# Side-chain replacements in a nanobody against a SUKH-3 immunity protein

A tryptophan set in a surface loop marks this site on the SUKH-3 immunity protein, part of a toxin-antitoxin system from Actinomycetes. The site also includes a histidine, a phenylalanine, a hydrophobic stretch of helix and several acidic residues.

Target sequence: MTTQDPRADVEGLLALPFPQEQEREGDRTSGPGYHVRVLRASRDFWDDPDAEVVEAAEAEIGAAFRGLAEALTARWGEPEQVDLTPYLHDEPFEPPLAEPSDQREPRGQDPVPEPIDLLCMLSSTMLLWRRPDEGRWVCLAVGQHDREFPIELLAAVGEAPIPRGPAS

Starting nanobody (VHH) sequence: EVQLVESGGGLVQPGGSLTLSCAASGSTSRIRILAWYRQAPGKKRELVAGINVLYRPHYMDSVKGRFTISRDNAKNSVYLQMNSLRAEDTAVYYCAAQVRVRRGVYLYWGQGTLVTVSS

Computed backbone of the complex, before any changes:
């Protein structure tokens, strides 16, 4: 039986050098200025199980998230809670704006650096700890790509400043 | 708007192999999942394989070990290597791209490419 220490996994990820190109190794995806690792995953739901099975998996991953978040908080202090929703694009579908195009200010979204661009597609929120001694930040999130895919406890490390989303 | 262009379908003998390709273009920066679905005559469309933005693949049970999905995020492309093909793999195969935006999740489809495994 293998025992895992998820706090040690997060600290190892924080210390890991960033590669020059995107790479994948096991449960880790990394690139320039970022790492993302799946720390724990539920079963998948390809067989479309009863809601009770899905809820138990959600509870399992949620408990792992809370336990790790408490451990990191004890070590690093209170995290910021970050809403990832503002980093999603507004996908335009023929929106019938009230004003003609010459007054449409293109409020284009600024480029979203990794790993925020990946994380906002997977989760609506994350917990964030800034690590100035390493020049980095670390986050935890619970994410899922789609209902057939596992629910995942994610850790990520980034270097770039976190861009601000739209003012609300 | 995402456009998907599929290629690689055709006629193949049982036990043979094919590689399907799909390139996404347009507003591709937010594609969360690239996937292959298939639809045999008289059957519902079913998810065959999907690969997420973290390169984690998932497969329906009947194709595990025979099919391999891969993804190139820089090219917004997905590939399906199909080995050990069987008559029951005959279907129109569709590339699909799932995009998450602030308002919800949208699924874009390719035109489909026919795979026929001769009996």
């Amino acid at each position: 039986m293998t025992t895992q220490d998820p706090r040690a996994d997060v600290e190892g990820l924080l210390a890991l050098p960033f590669p020059q190109e995107q790479e994948r190794e096991g449960d880790r995806t990394s690139g320039p200025g970022y790492h993302v690792r799946v720390l724990r995953a539920s079963r998948d739901f390809w067989d479309d199980p009863d809601a009770e099975v899905v809820e138990a998996a959600e509870a399992e991953i949620g408990a792992a998230f809370r336990g790790l978040a408490e451990a990191l908080t004890a070590r690093w202090g209170e995290p910021e809670q970050v809403d990832l929703t503002p980093y999603l694009h507004d996908e335009p579908f023929e929106p019938p704006l009230a004003e003609p195009s010459d007054q449409r200010e293109p409020r284009g979204q600024d480029p979203v650096p990794e790993p925020i661009d990946l994380l906002c597609m997977l989760s609506s929120t994350m917990l964030l700890w800034r690590r100035p001694d390493e020049g980095r930040w670390v986050c935890l999130a619970v994410g899922q790509h789609d209902r057939e895919f596992p629910i995942e406890l994610l850790a990520a490390v980034g270097e770039a400043p976190i861009p601000r989303g739209p003012a609300s | 708007e995402v456009q998907l262009v599929e290629s690689g379908g055709g006629l193949v003998q049982p036990g043979g192999s094919l590689t399907l390709s799909c390139a996404a273009s347009g507003s591709t920066s937010r594609i969360r999942i690239l996937a292959w679905y298939r639809q045999a005559p008289g059957k519902k469309r079913e998810l065959v394989a999907g690969i997420n933005v973290l390169y984690r693949p998932h497969y329906m049970d009947s194709v595990k070990g025979r099919f391999t999905i891969s993804r190139d995020n820089a090219k917004n492309s997905v590939y399906l290597q199909m080995n050990s093909l069987r008559a029951e793999d005959t279907a129109v195969y569709y590339c699909a791209a799932q995009v998450r935006v602030r308002r919800g999740v949208y699924l874009y489809w390719g035109q489909g490419t026919l795979v026929t495994v001769s009996s």

Every structure here was modelled, and every verdict on binding is a prediction drawn from those models rather than a measurement. Each variant was compared with the baseline, the best design up to that point. Residues are numbered sequentially along each chain, not by an antibody scheme.

## Gly50 to Asp and Tyr55 to Arg

Replacing Gly50 with Asp and Tyr55 with Arg, both in CDR2, was disfavored by the calculation. Gly50 had grazed target Trp46 and Phe149, while Tyr55 had hydrogen-bonded to target Gln22 and rested against Arg24. The variant could not be placed reliably on the target. A carboxylate crowded beside aromatic rings, or an arginine facing another arginine, could have been responsible, but the effects were not separated. Neither replacement was kept.

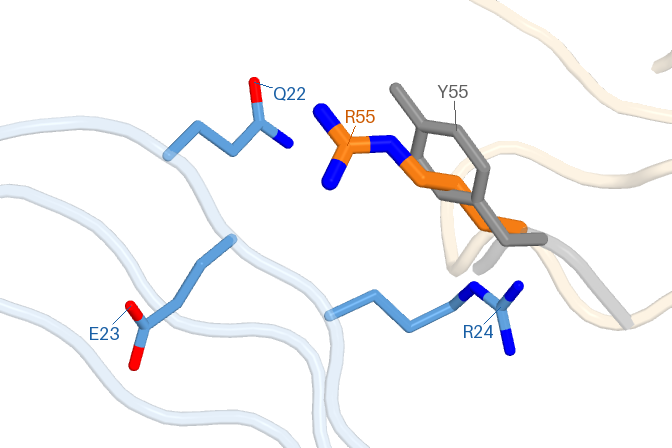
Tyr55 to Arg beside target Gln22, Glu23 and Arg24, with the old side chain gray, the new one orange and target residues blue. Throughout, dashed lines are the polar contacts of just the one model drawn; the description keeps to bonds found in a majority of the models.

## Tyr59 to Met

Tyr59 to Met, in CDR2, left the prediction essentially unchanged. Both residues only brushed target Trp46, suggesting that the ring contributed little here. The baseline retained tyrosine.

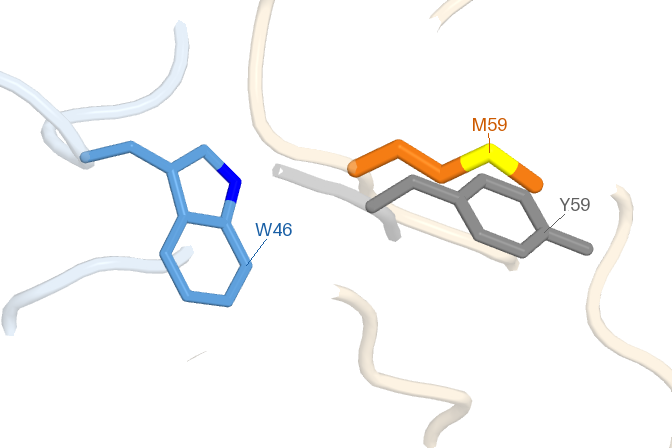
Tyr59 to Met near target Trp46.

## His58 to Asp

The modelled interface improved when CDR2 His58 became Asp. Histidine had lain against target Trp46, Phe149 and Pro150. Aspartate gave up the proline contact but stayed against both aromatic residues and formed a hydrogen bond to Trp46. An indole NH is a good partner for a carboxylate, and this bond may have outweighed the new proximity to the negative charge of target Asp44. Binder Leu47 also gained contact with target Glu148. Asp58 entered the baseline.

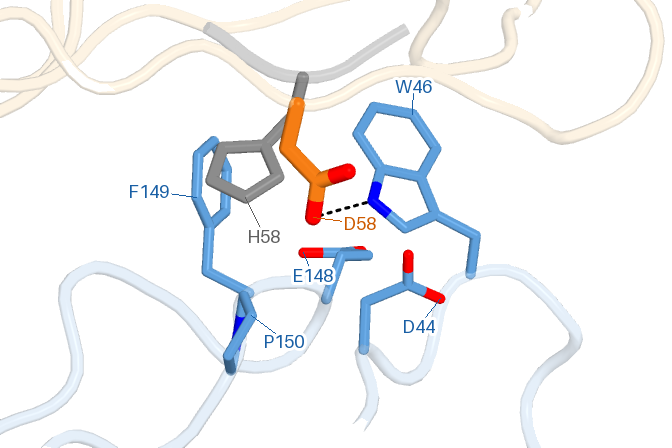
His58 to Asp among target Asp44, Trp46, Phe149 and Pro150.

## Gln98 to Asn

Shortening CDR3 Gln98 to Asn made no appreciable difference in silico. Either amide could hydrogen-bond to target Asp146, so the missing methylene apparently mattered little. Gln98 stayed.

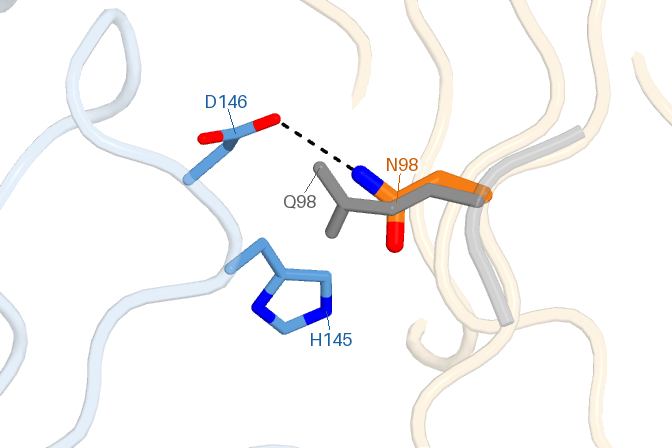
Gln98 to Asn beside target His145 and Asp146.

## Arg32 to Ala

Arg32 to Ala, in CDR1, was predicted to stabilize the complex greatly. Arginine had pressed against target Met121 and His145 and hydrogen-bonded to the His145 backbone, whereas alanine merely skimmed Met121. Binder Arg100 now took over the bond to that backbone, and binder Arg102 settled against target His89.

A residue can make contacts and still be costly. The long, charged side chain may have crowded CDR3 or repelled its arginines. Ala32 was carried forward.

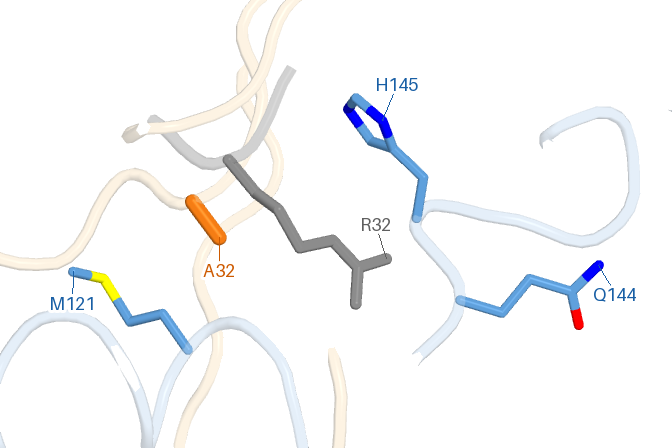
Arg32 to Ala near target Met121, Gln144 and His145.

## Arg100 to Lys

With CDR3 Arg100 changed to Lys, the variant ranked level with the baseline. Lysine preserved the contacts with target Leu88 and Met121 but lost the hydrogen bonds to the backbones of Met121 and His145. Those bonds therefore seemed to offer little net benefit, perhaps because polar groups must shed water to form them. Lysine was not adopted.

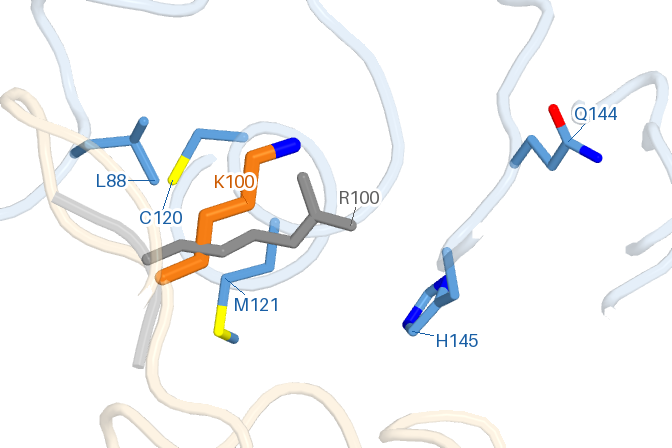
Arg100 to Lys near target Leu88, Met121 and His145.

## Arg102 to Val

The CDR3 replacement Arg102 to Val underperformed in silico. Arginine had reached along a target loop, touching Thr85, hydrogen-bonding to the backbones of Pro86 and Leu88, and forming a salt bridge with Asp90. Valine still lay against the loop and kept a main-chain hydrogen bond with target His89, but it could not reproduce the polar side-chain interactions. Their loss probably explained the decline, and Arg102 remained.

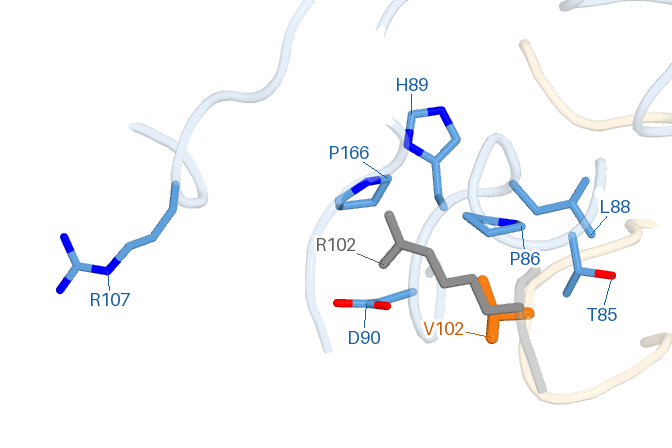
Arg102 to Val beside target Thr85, Pro86, Leu88, His89 and Asp90.

## Tyr59 to Ile

Changing CDR2 Tyr59 to Ile was predicted to destabilize the complex. In this baseline, the backbone of Tyr59 hydrogen-bonded to target Trp46, and isoleucine left only a glancing contact. A β-branched side chain may have shifted the main chain out of position. The tolerated methionine was unbranched, and had been tested in a design that lacked this bond. Tyrosine was retained.

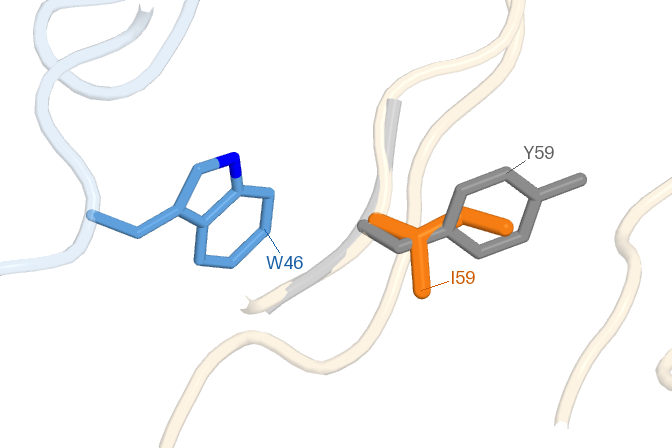
Tyr59 to Ile near target Trp46.

## Leu54 to Ala

The calculation strongly disfavored Leu54 to Ala in CDR2. Leucine had nestled among target Thr29, Val36, Leu118 and Leu122, and without it no dependable binding arrangement emerged. A methyl group was probably too small to fill this largely nonpolar hollow. The baseline kept Leu54.

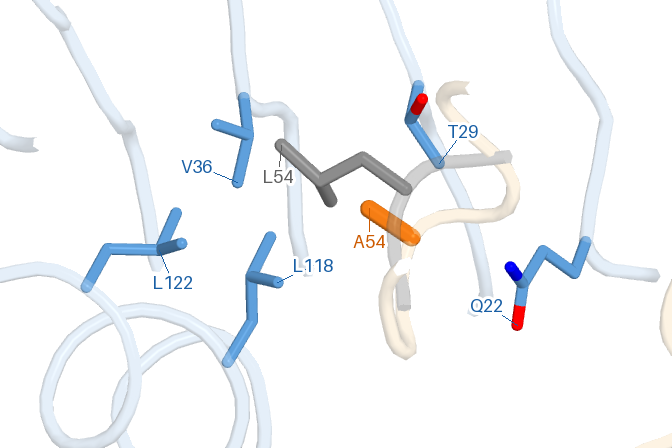
Leu54 to Ala among target Thr29, Val36, Leu118 and Leu122.

## Arg30 to Gly

Arg30 to Gly, in CDR1, was neutral in the calculation. Arginine's hydrogen bond and packing with target His89 disappeared, and glycine scarcely reached target Met121. However, binder Ser29 and Val101 gained contact with His89, and binder Tyr106 met target Phe93, which may have compensated. The baseline did not change.

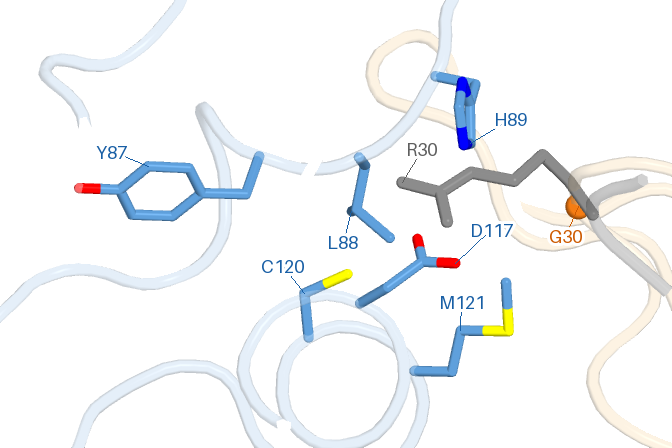
Arg30 to Gly near target His89, Asp117 and Met121.

## Asp58 to His

The modelled interface deteriorated when CDR2 Asp58 was returned to His. Histidine touched target Phe149 and Pro150 but lost both the packing and the hydrogen bond with Trp46. This reversal agreed with the earlier comparison and supported a role for that bond. Asp58 was kept.

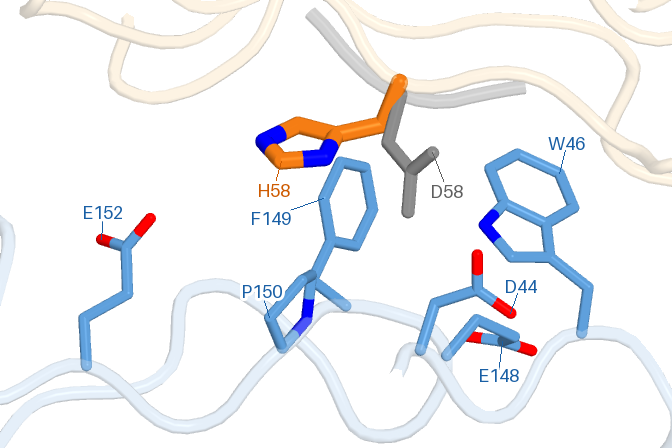
Asp58 to His among target Asp44, Trp46, Phe149 and Pro150.

## Ile33 to Leu

The variant carrying Ile33 to Leu in CDR1 outperformed the baseline in silico. Isoleucine had leaned on target His145, whereas leucine met Phe149. Because these side chains are isomers, the gain probably came from shape: branching farther from the backbone may have given a closer fit to the phenyl ring. Leu33 joined the baseline.

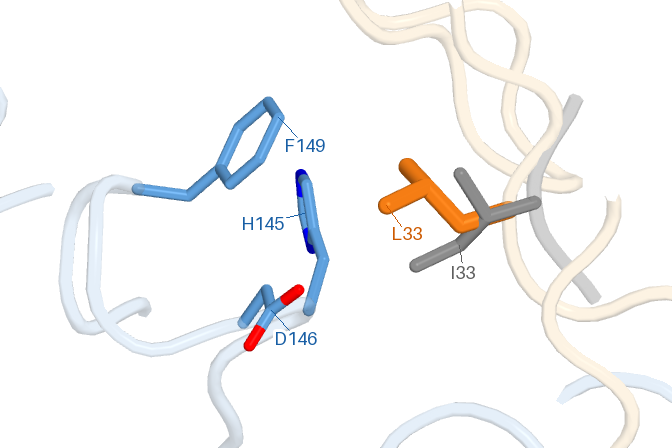
Ile33 to Leu beside target His145, Asp146 and Phe149.

## Arg30 to Ser and Arg100 to Trp

Together, Arg30 to Ser in CDR1 and Arg100 to Trp in CDR3 were favored by the calculation. Serine surrendered a hydrogen bond to target His89 and a salt bridge with Asp117, retaining only marginal contact. Arg100 had touched target Leu88 and Met121 and bonded to the Met121 backbone. Tryptophan instead spread across Met121, Leu122 and His145.

A broad indole suits such a surface, and the earlier neutrality of Gly30 made tryptophan the likelier contributor, although no variant isolated it. Both replacements were carried forward.

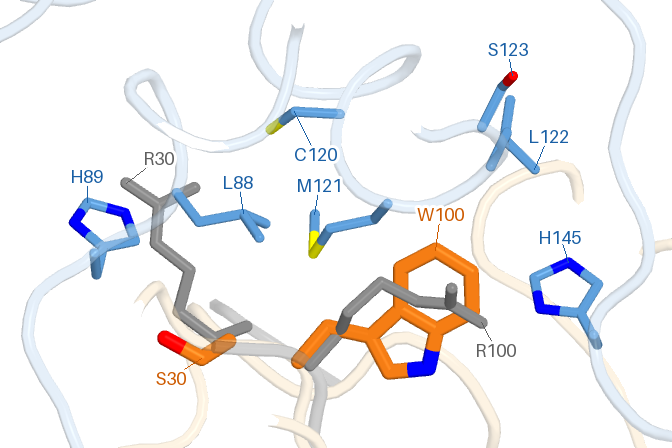
Arg100 to Trp and Arg30 to Ser near target His89, Met121, Leu122 and His145.

## Ser29 to Asp and Gln98 to Asn

Pairing Ser29 to Asp in CDR1 with Gln98 to Asn in CDR3 was predicted to destabilize the complex. Position 29 only grazed target His89 and Met121 in either form, while Asn98 made a hydrogen bond to target Asp146 that glutamine lacked in this baseline. The contacts did not explain the decline. Asn98 had been neutral in an earlier background, which cast suspicion on Asp29 without settling the matter. Both were discarded.

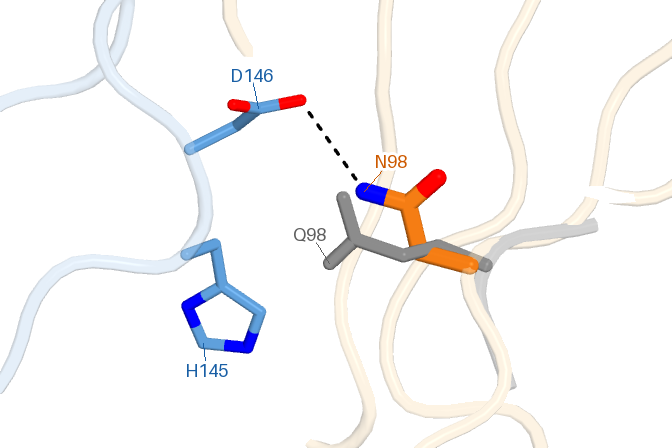
Gln98 to Asn next to target His145 and Asp146.

## Val53 to Met and Trp100 to Arg

With Val53 to Met in CDR2 and Trp100 to Arg in CDR3, the modelled interface deteriorated sharply. Methionine kept valine's contacts with target Leu118 and Met121 but lost Leu122. Arginine hydrogen-bonded to the backbones of target Met121 and His145, yet gave up tryptophan's packing against Leu122 and His145. Poorer coverage of the hydrophobic helix was a plausible cause, though the share of each replacement was unknown. Neither was adopted.

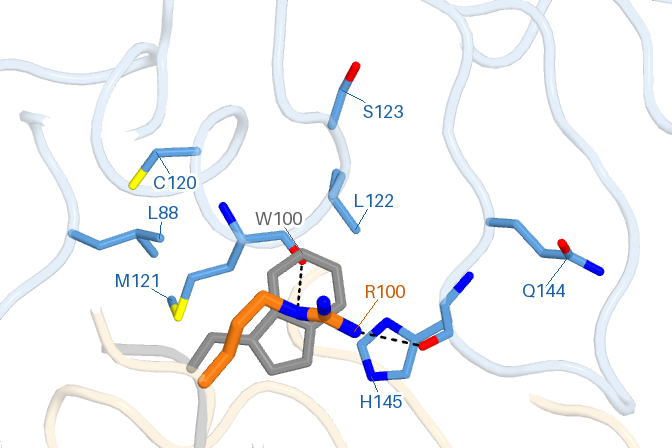
Trp100 to Arg near target Met121, Leu122 and His145.

## The resulting design and the preferences of the site

The best design combined Arg30 to Ser, Arg32 to Ala, Ile33 to Leu, His58 to Asp and Arg100 to Trp. It far outperformed the start in silico, and its interface was predicted with confidence.

Final sequence: EVQLVESGGGLVQPGGSLTLSCAASGSTSSIALLAWYRQAPGKKRELVAGINVLYRPDYMDSVKGRFTISRDNAKNSVYLQMNSLRAEDTAVYYCAAQVWVRRGVYLYWGQGTLVTVSS

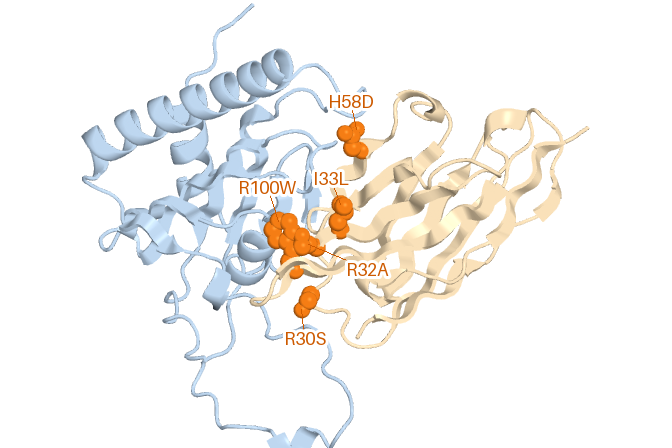
The whole final complex, with the target pale blue, the binder pale orange and the side chains that differ from the start as orange spheres.

The predictions favored a binder with a well-fitted nonpolar center. Binder Leu54 filled the hollow by target Val36 and Leu122, and binder Leu33 met target Phe149. Binder Val53 and Trp100 covered the helix around target Met121, although these two residues were judged only through paired replacements. At position 32, a small side chain was much preferred to arginine.

Around this center, the calculation favored polar groups with specific partners: binder Asp58 for target Trp46, and binder Arg102 for the target loop from Pro86 to Asp90. Binder Arg56 formed salt bridges with target Asp27 and Glu152 but was never varied, while position 30 did not need its charge.

By these predictions, the changes to avoid were shortening Leu54, removing the guanidinium at 102, restoring arginine at 32 or histidine at 58, and placing β-branched isoleucine at 59. The pairs Asp50 with Arg55, Asp29 with Asn98, and especially Met53 with Arg100 were also disfavored.